# Side-chain changes in a minibinder against a cyclic nucleotide-binding domain

The surface this binder covers is mostly helical, with aromatic and aliphatic side chains lying among lysines and asparagines. It belongs to a cyclic nucleotide-binding domain-containing protein from Eubacteriales. All structures and effects on binding described here are computed, not measured, with each verdict resting on how a prediction rates the interface.

Target sequence: MLKLHHDDSLRYYIENYKINNMFDVNLNSHMELHCFNTNELIVLKNTTPNYLYFLVEGTAIKLENSFDTNNILKPSINNLNIIGSLEMFTQNKFEYSLRALDECIFIGIPISIIKDVAFKDPTFLSYFCKSFANFIYNNNLEISFFKKEKDAI

Starting binder, 68 residues: MTKEEIEDYVFDFALENAEKYSDEEGRELITEYLDERGATEDNRDYAYEFLDVAFHYIRAARGRLRFR

Predicted starting complex, target first:
Amino acid sequence: MLKLHHDDSLRYYIENYKINNMFDVNLNSHMELHCFNTNELIVLKNTTPNYLYFLVEGTAIKLENSFDTNNILKPSINNLNIIGSLEMFTQNKFEYSLRALDECIFIGIPISIIKDVAFKDPTFLSYFCKSFANFIYNNNLEISFFKKEKDAI
Amino acid sequence: MTKEEIEDYVFDFALENAEKYSDEEGRELITEYLDERGATEDNRDYAYEFLDVAFHYIRAARGRLRFR
Repeated sequence: MLKLHHDDSLRYYIENYKINNMFDVNLNSHMELHCFNTNELIVLKNTTPNYLYFLVEGTAIKLENSFDTNNILKPSINNLNIIGSLEMFTQNKFEYSLRALDECIFIGIPISIIKDVAFKDPTFLSYFCKSFANFIYNNNLEISFFKKEKDAI
Repeated sequence: MTKEEIEDYVFDFALENAEKYSDEEGRELITEYLDERGATEDNRDYAYEFLDVAFHYIRAARGRLRFR
């Protein structure tokens, strides 16, 4: 069996998960497939991301993620499971560890490439602003029940 | 207004203005635009949340570029 299937597999996942919809710039040459065995740690609590990760195969679990009961991550075309996005924007460390429950595959983009190229890309910025705002808005309706208004107006 | 219309307008506003205005000033400025377009109260609530997010993350991205 030829090793060229790795490049074909990468292309398949990029197309299937529509990864290029969040970029105007072409980053395909910087995308990698990272494979994790069952029970491997994918990210460690109190570390910074080296990659922006997109879950494309397998099931992962967030560990020690306080107050979040929805910790199981599975591949989803409509709601991409992206790891490291919040941390790369905020320069914060992971507040959870991530473990593979079965064999997992991620598309990874080096954070250095994101900083050099994607942070200048308006499509990329718009995608994550929309993603974060929708997440906050949908959960703020539930979470704002428990806290003061964000701006105290 | 639709959610998508709000997102497109407010993102373009934030891209231009995230470093010029405070969060409160930004809200005041977009309120004038929203009112002219007949925005509902729910529209304004979402627009303010989206503006806060957009200002925060645009500033974060630009801050990383300045410190390289």

The binder meets the target mainly through its first and third helices. Each trial alters the best design so far, called the reference, which is initially the starting binder.

## Trial 1: A54V + L65A

Predicted binding is much weaker. In the reference's third helix, Ala54 grazes target Cys129 and Leu65 rests on target Lys120. The variant cannot be placed reliably, so there are no new contacts to read. Crowding at 54 or lost packing at 65 could be responsible, and neither change is kept.

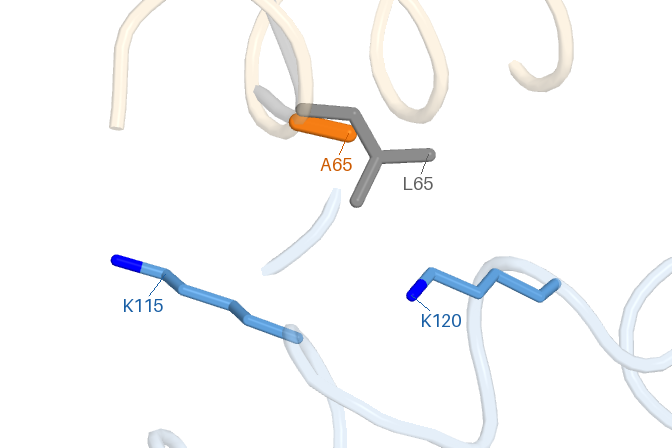
L65A, with the variant laid onto the reference pose, shows the old side chain in gray, the new in orange, and target Lys115 and Lys120 in blue. Here and below, any dashes link polar atoms that lie close in one sampled model; the description keeps to bonds found in a majority of the models.

## Trial 2: E49I

The predicted effect is strongly positive. Glu49, in the binder's third helix, hardly reaches target Ile136, whereas isoleucine packs against target Ala133, Ile136 and Tyr137. This largely nonpolar patch probably suits a hydrocarbon better than a carboxylate, which is costly to remove from water. The pose also shifts, bringing binder Asp52 onto target Ile143 and breaking the salt bridge from binder Asp8 to target Lys130. This variant becomes the reference.

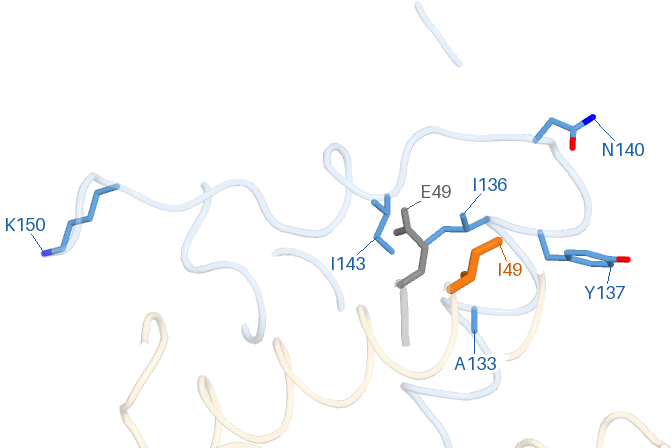
E49I beside target Ala133, Ile136, Tyr137 and Ile143.

## Trial 3: D52E + V53L

Predicted binding is about the same. The longer Glu52 keeps the contact with target Ile143 and adds a salt bridge to target Lys147. Its neighbour Leu53 retains valine's contact with target Ala133 but trades Cys129 for Phe132, Ile136 and Ile143. Losses elsewhere, including binder Phe11 against target Cys129, may offset these gains. The reference stands.

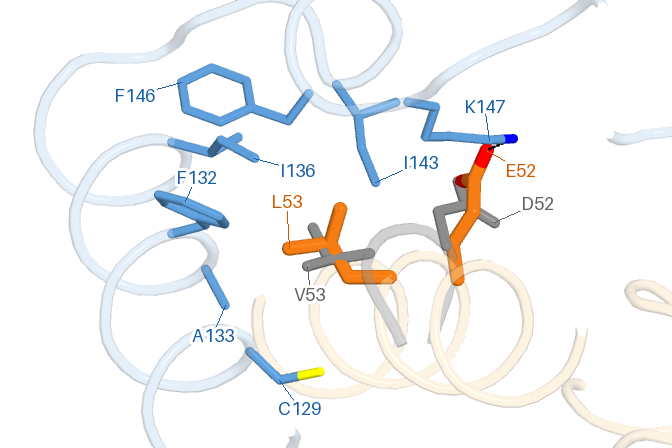
D52E and V53L with target Cys129, Phe132, Ala133, Ile136, Ile143 and Lys147.

## Trial 4: D42E + A60V

This pair is predicted to be helpful. Both changes turn marginal contacts along the third helix into definite ones: Glu42 hydrogen-bonds to target Tyr137, and Val60 leans on target Phe89. Binder His56 also gains a hydrogen bond to the backbone of that phenylalanine. Slightly larger side chains plausibly close small gaps, though the credit cannot be divided. Both are carried forward.

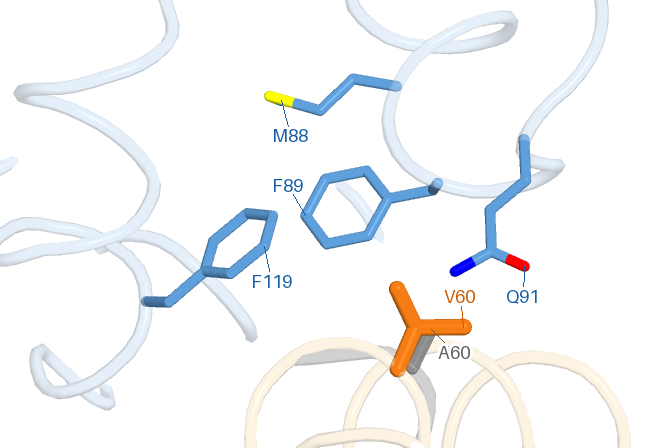
A60V near target Met88, Phe89, Gln91 and Phe119.

## Trial 5: K3A + A61M

Together these changes are predicted to be very harmful. Ala3, in the first helix, gives up the lysine's hydrogen bond to target Asn134. Met61, in the third, keeps alanine's contacts with target Phe119 and Leu125 and reaches Phe89, but binder His56 loses its bond to the Phe89 backbone. Methionine may be too bulky here, although this trial cannot separate the changes. Both are dropped.

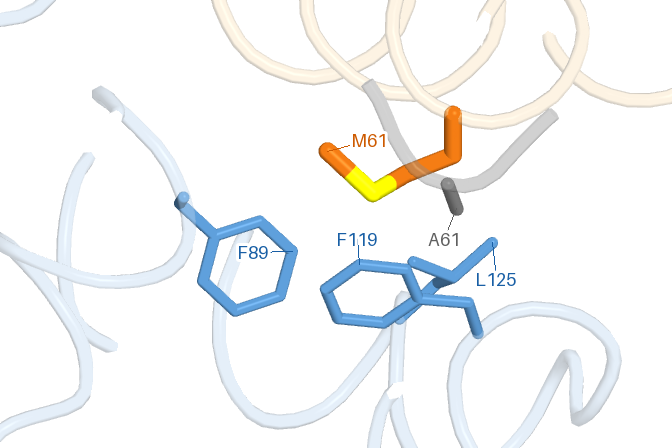
A61M among target Phe89, Phe119 and Leu125.

## Trial 6: F11Y

Predicted binding is weaker. Binder Phe11, in the first helix, lies against target Pro122, Leu125, Ser126 and Cys129. Tyrosine preserves that packing and adds hydrogen bonds to the backbone of Pro122 and Ser126, so the contacts do not explain the decline. The reference keeps phenylalanine.

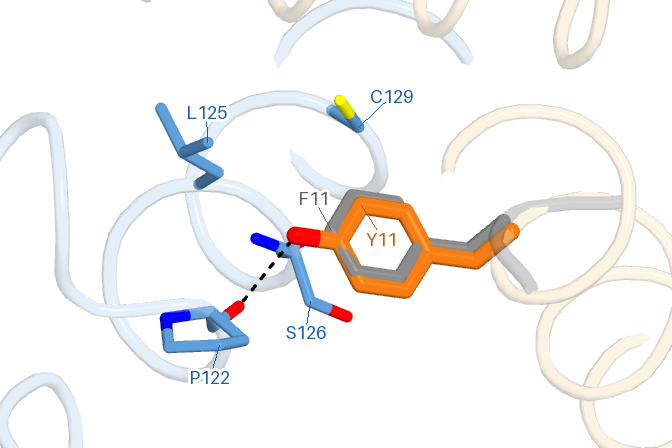
F11Y facing target Pro122, Leu125, Ser126 and Cys129.

## Trial 7: D45E

The predicted effect is neutral. Asp45, in the third helix, only brushes target Tyr137, while glutamate carries the same charge far enough to rest against it. Binder Glu42 and Ile49 already engage this tyrosine, so further contact may add little. The change is not adopted.

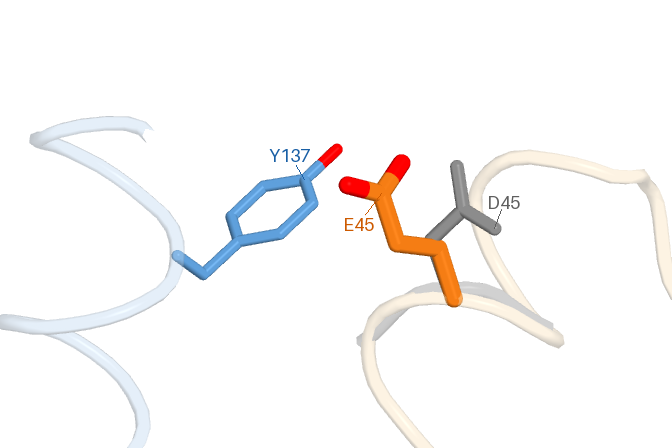
D45E next to target Tyr137.

## Trial 8: Y57F

This change is predicted to be harmless. With or without its hydroxyl, the third-helix ring sits among target Phe89, Phe128, Cys129 and Phe132, although binder Val53 loses touch with Phe132 in the variant. The hydroxyl seems to contribute little in these nonpolar surroundings. The reference is unchanged.

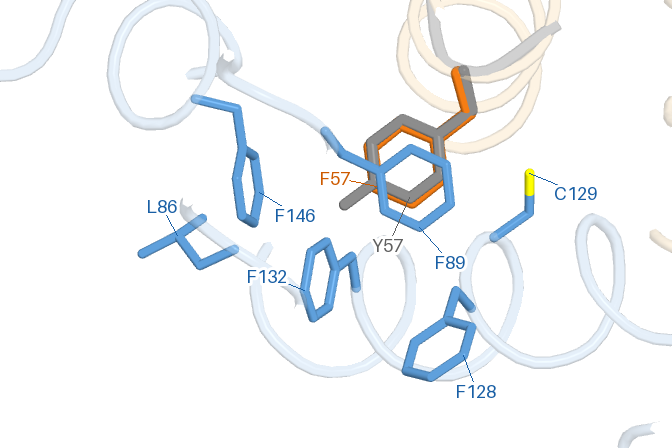
Y57F with target Phe89, Phe128, Cys129 and Phe132.

## Trial 9: I49F + V60A

Predicted binding hardly moves. Phe49 covers the same target residues as isoleucine (Ala133, Ile136, Tyr137 and Ile143), while Ala60 largely withdraws from target Phe89. The pose shifts, restoring the salt bridge from binder Asp8 to target Lys130 but costing binder Glu7 and Tyr46 their hydrogen bonds to target Asn134. Position 49 appears to accept a larger hydrophobic group, though opposing effects could be cancelling. Neither change is kept.

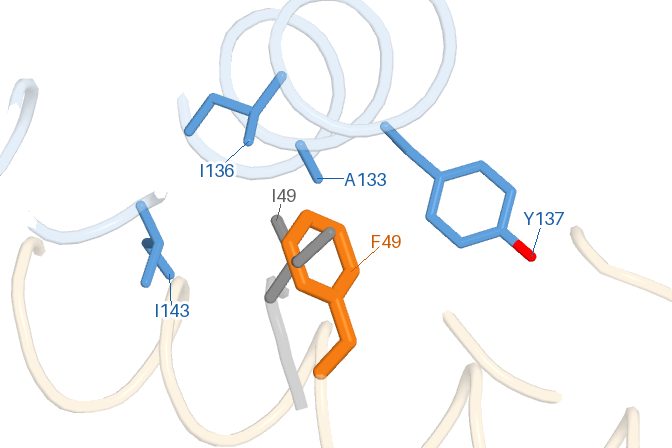
I49F against target Ala133, Ile136, Tyr137 and Ile143.

## Trial 10: R27Q

The predicted effect is negligible. Arg27, in the binder's second helix, just skims target Ile143, and the uncharged glutamine makes no lasting contact. The binder's tail gains contacts, Phe67 with target Gln91 and Arg68 with target Asp151, without evident benefit. Position 27 looks peripheral, and arginine stays.

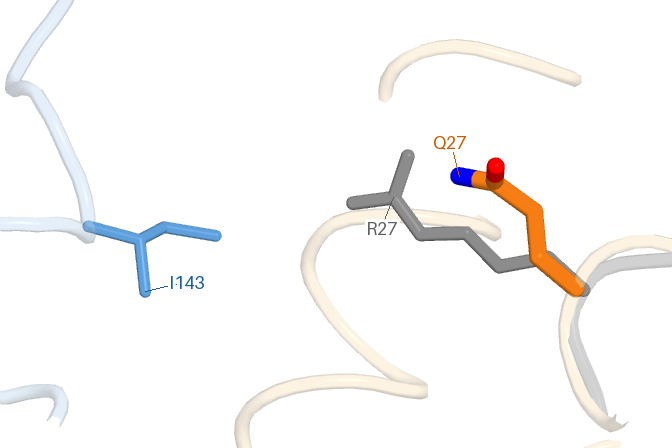
R27Q near target Ile143.

## Trial 11: Y57V + R64W

Predicted binding is stronger. Val57 keeps tyrosine's contacts with target Phe89, Cys129 and Phe132, and exchanges Phe128 for Leu125 and Phe146. Farther along the third helix, Arg64 has only a glancing contact with target Gln91, whereas tryptophan lies against target Lys115 and Phe119.

A broad indole ring can pack with both a phenyl ring and a lysine's hydrocarbon stem, and the swap removes a positive charge near that lysine. This may account for the gain, but neither change is tested alone. The pair enters the reference.

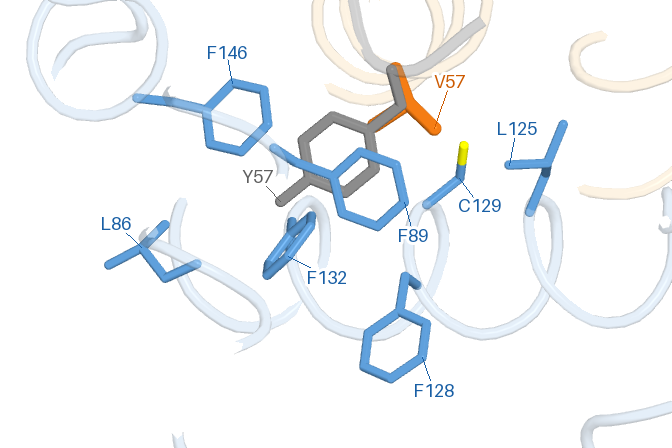
Y57V among target Phe89, Leu125, Phe128, Cys129, Phe132 and Phe146.

## Trial 12: F50M

The swap is predicted to be harmless. In the middle of the third helix, methionine meets target Cys129, Lys130 and Ala133 just as phenylalanine does, and binder Asp8 forms a salt bridge with that lysine. Nonpolar bulk seems to matter more here than aromaticity. With no clear gain, Phe50 remains.

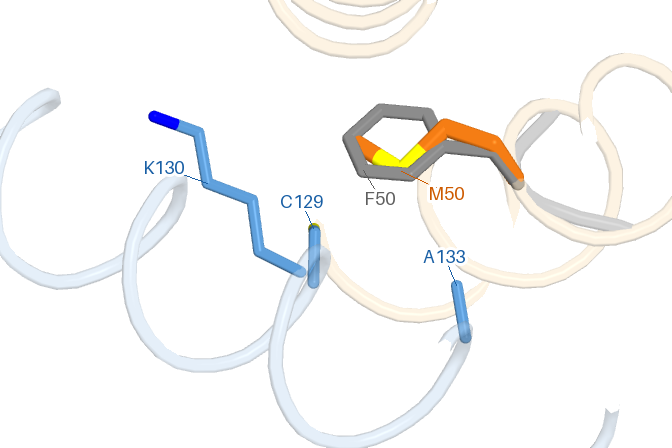
F50M beside target Cys129, Lys130 and Ala133.

## Trial 13: D8L + F11Y

Predicted binding is essentially unchanged. In the first helix, Asp8 scarcely meets target Lys130, and leucine finds no steady partner. Tyr11 again adds hydrogen bonds to the backbone of target Pro122 and Ser126, while binder Glu7 loses its bond to target Asn134. The penalty of trial 6 is absent, perhaps because of Leu8 or the different reference. Neither change is carried forward.

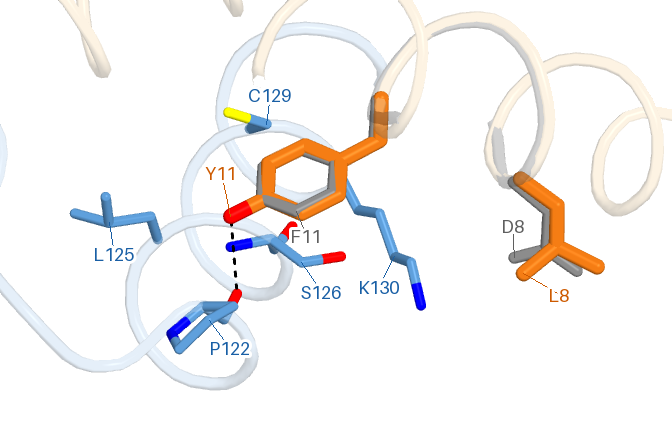
D8L and F11Y with target Pro122, Leu125, Ser126, Cys129 and Lys130.

## Trial 14: R68P

This change has a neutral predicted effect. Arg68, the binder's last residue, hydrogen-bonds to the backbone of target Asp116 but sits near the like charge of target Lys120. Proline makes no persistent contact, so losing the bond and relieving the repulsion may balance out. Arginine is retained.

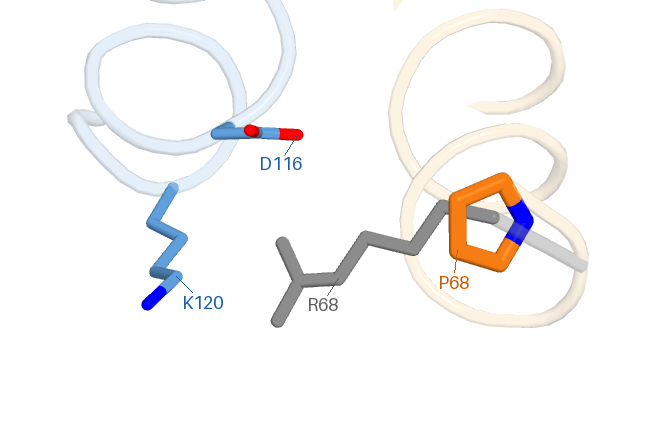
R68P near target Asp116 and Lys120.

## Trial 15: K3R + E7I

The pair is predicted to be harmless. Binder Lys3 and Glu7 both hydrogen-bond to target Asn134, and neither replacement does. Arg3 instead rests on target Tyr137, while Ile7 keeps the packing against target Lys130. Those bonds therefore look replaceable, which casts suspicion on A61M in trial 5, although arginine offers packing that alanine cannot. The reference stands.

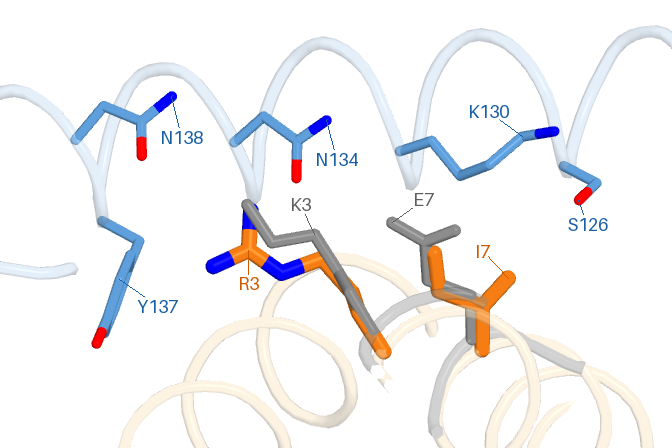
K3R and E7I with target Lys130, Asn134 and Tyr137.

## Trial 16: F50M + A61R

The predicted effect is negative. Met50 again preserves the contacts with target Cys129, Lys130 and Ala133, and since it is neutral alone on this reference, A61R is the likely cause. Arginine touches target Phe119 and Leu125 as alanine does, but binder Val57 loses Leu125 and binder Leu65 loses Phe119. A long, charged side chain probably crowds its neighbours off this nonpolar patch. Both changes are dropped.

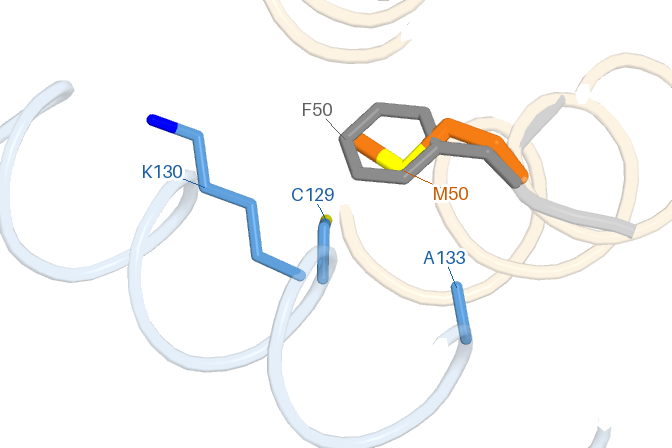
F50M facing target Cys129, Lys130 and Ala133.

## The final design

The best design is the variant from trial 11, carrying D42E + E49I + Y57V + A60V + R64W, all in the third helix. Its interface is modelled with confidence, and its predicted binding is much stronger than that of the starting binder.

Final sequence: MTKEEIEDYVFDFALENAEKYSDEEGRELITEYLDERGATEENRDYAYIFLDVAFHVIRVARGWLRFR

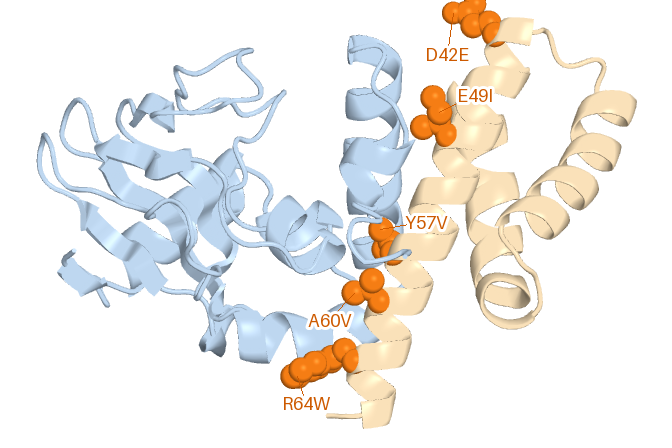
The whole final complex, with the target in pale blue, the binder in pale orange and the side chains that differ from the start as orange spheres.

## What this target wants from a binder

The predictions favor a continuous nonpolar face along the binder's third helix. The clearest case is position 49, where isoleucine far outperforms glutamate against target Ala133, Ile136 and Tyr137. Position 50 takes phenylalanine or methionine, and position 57 accepts an aromatic ring or, alongside Trp64, valine against the target's phenylalanine cluster. Val60 and Trp64 extend the face over target Phe89 and Phe119, and Glu42 bonds to target Tyr137, though each is favored only as part of a pair. On the first helix, phenylalanine is the safer choice at 11.

The predictions argue against long side chains at binder position 61, where alanine already reaches target Phe119 and Leu125, and against enlarging Ala54 while trimming Leu65. Polar contacts from binder positions 7, 8 and 68 appear dispensable, and an added hydrogen bond or salt bridge often brings no predicted gain. The favored designs close nonpolar gaps while leaving neighbouring side chains in contact with the target.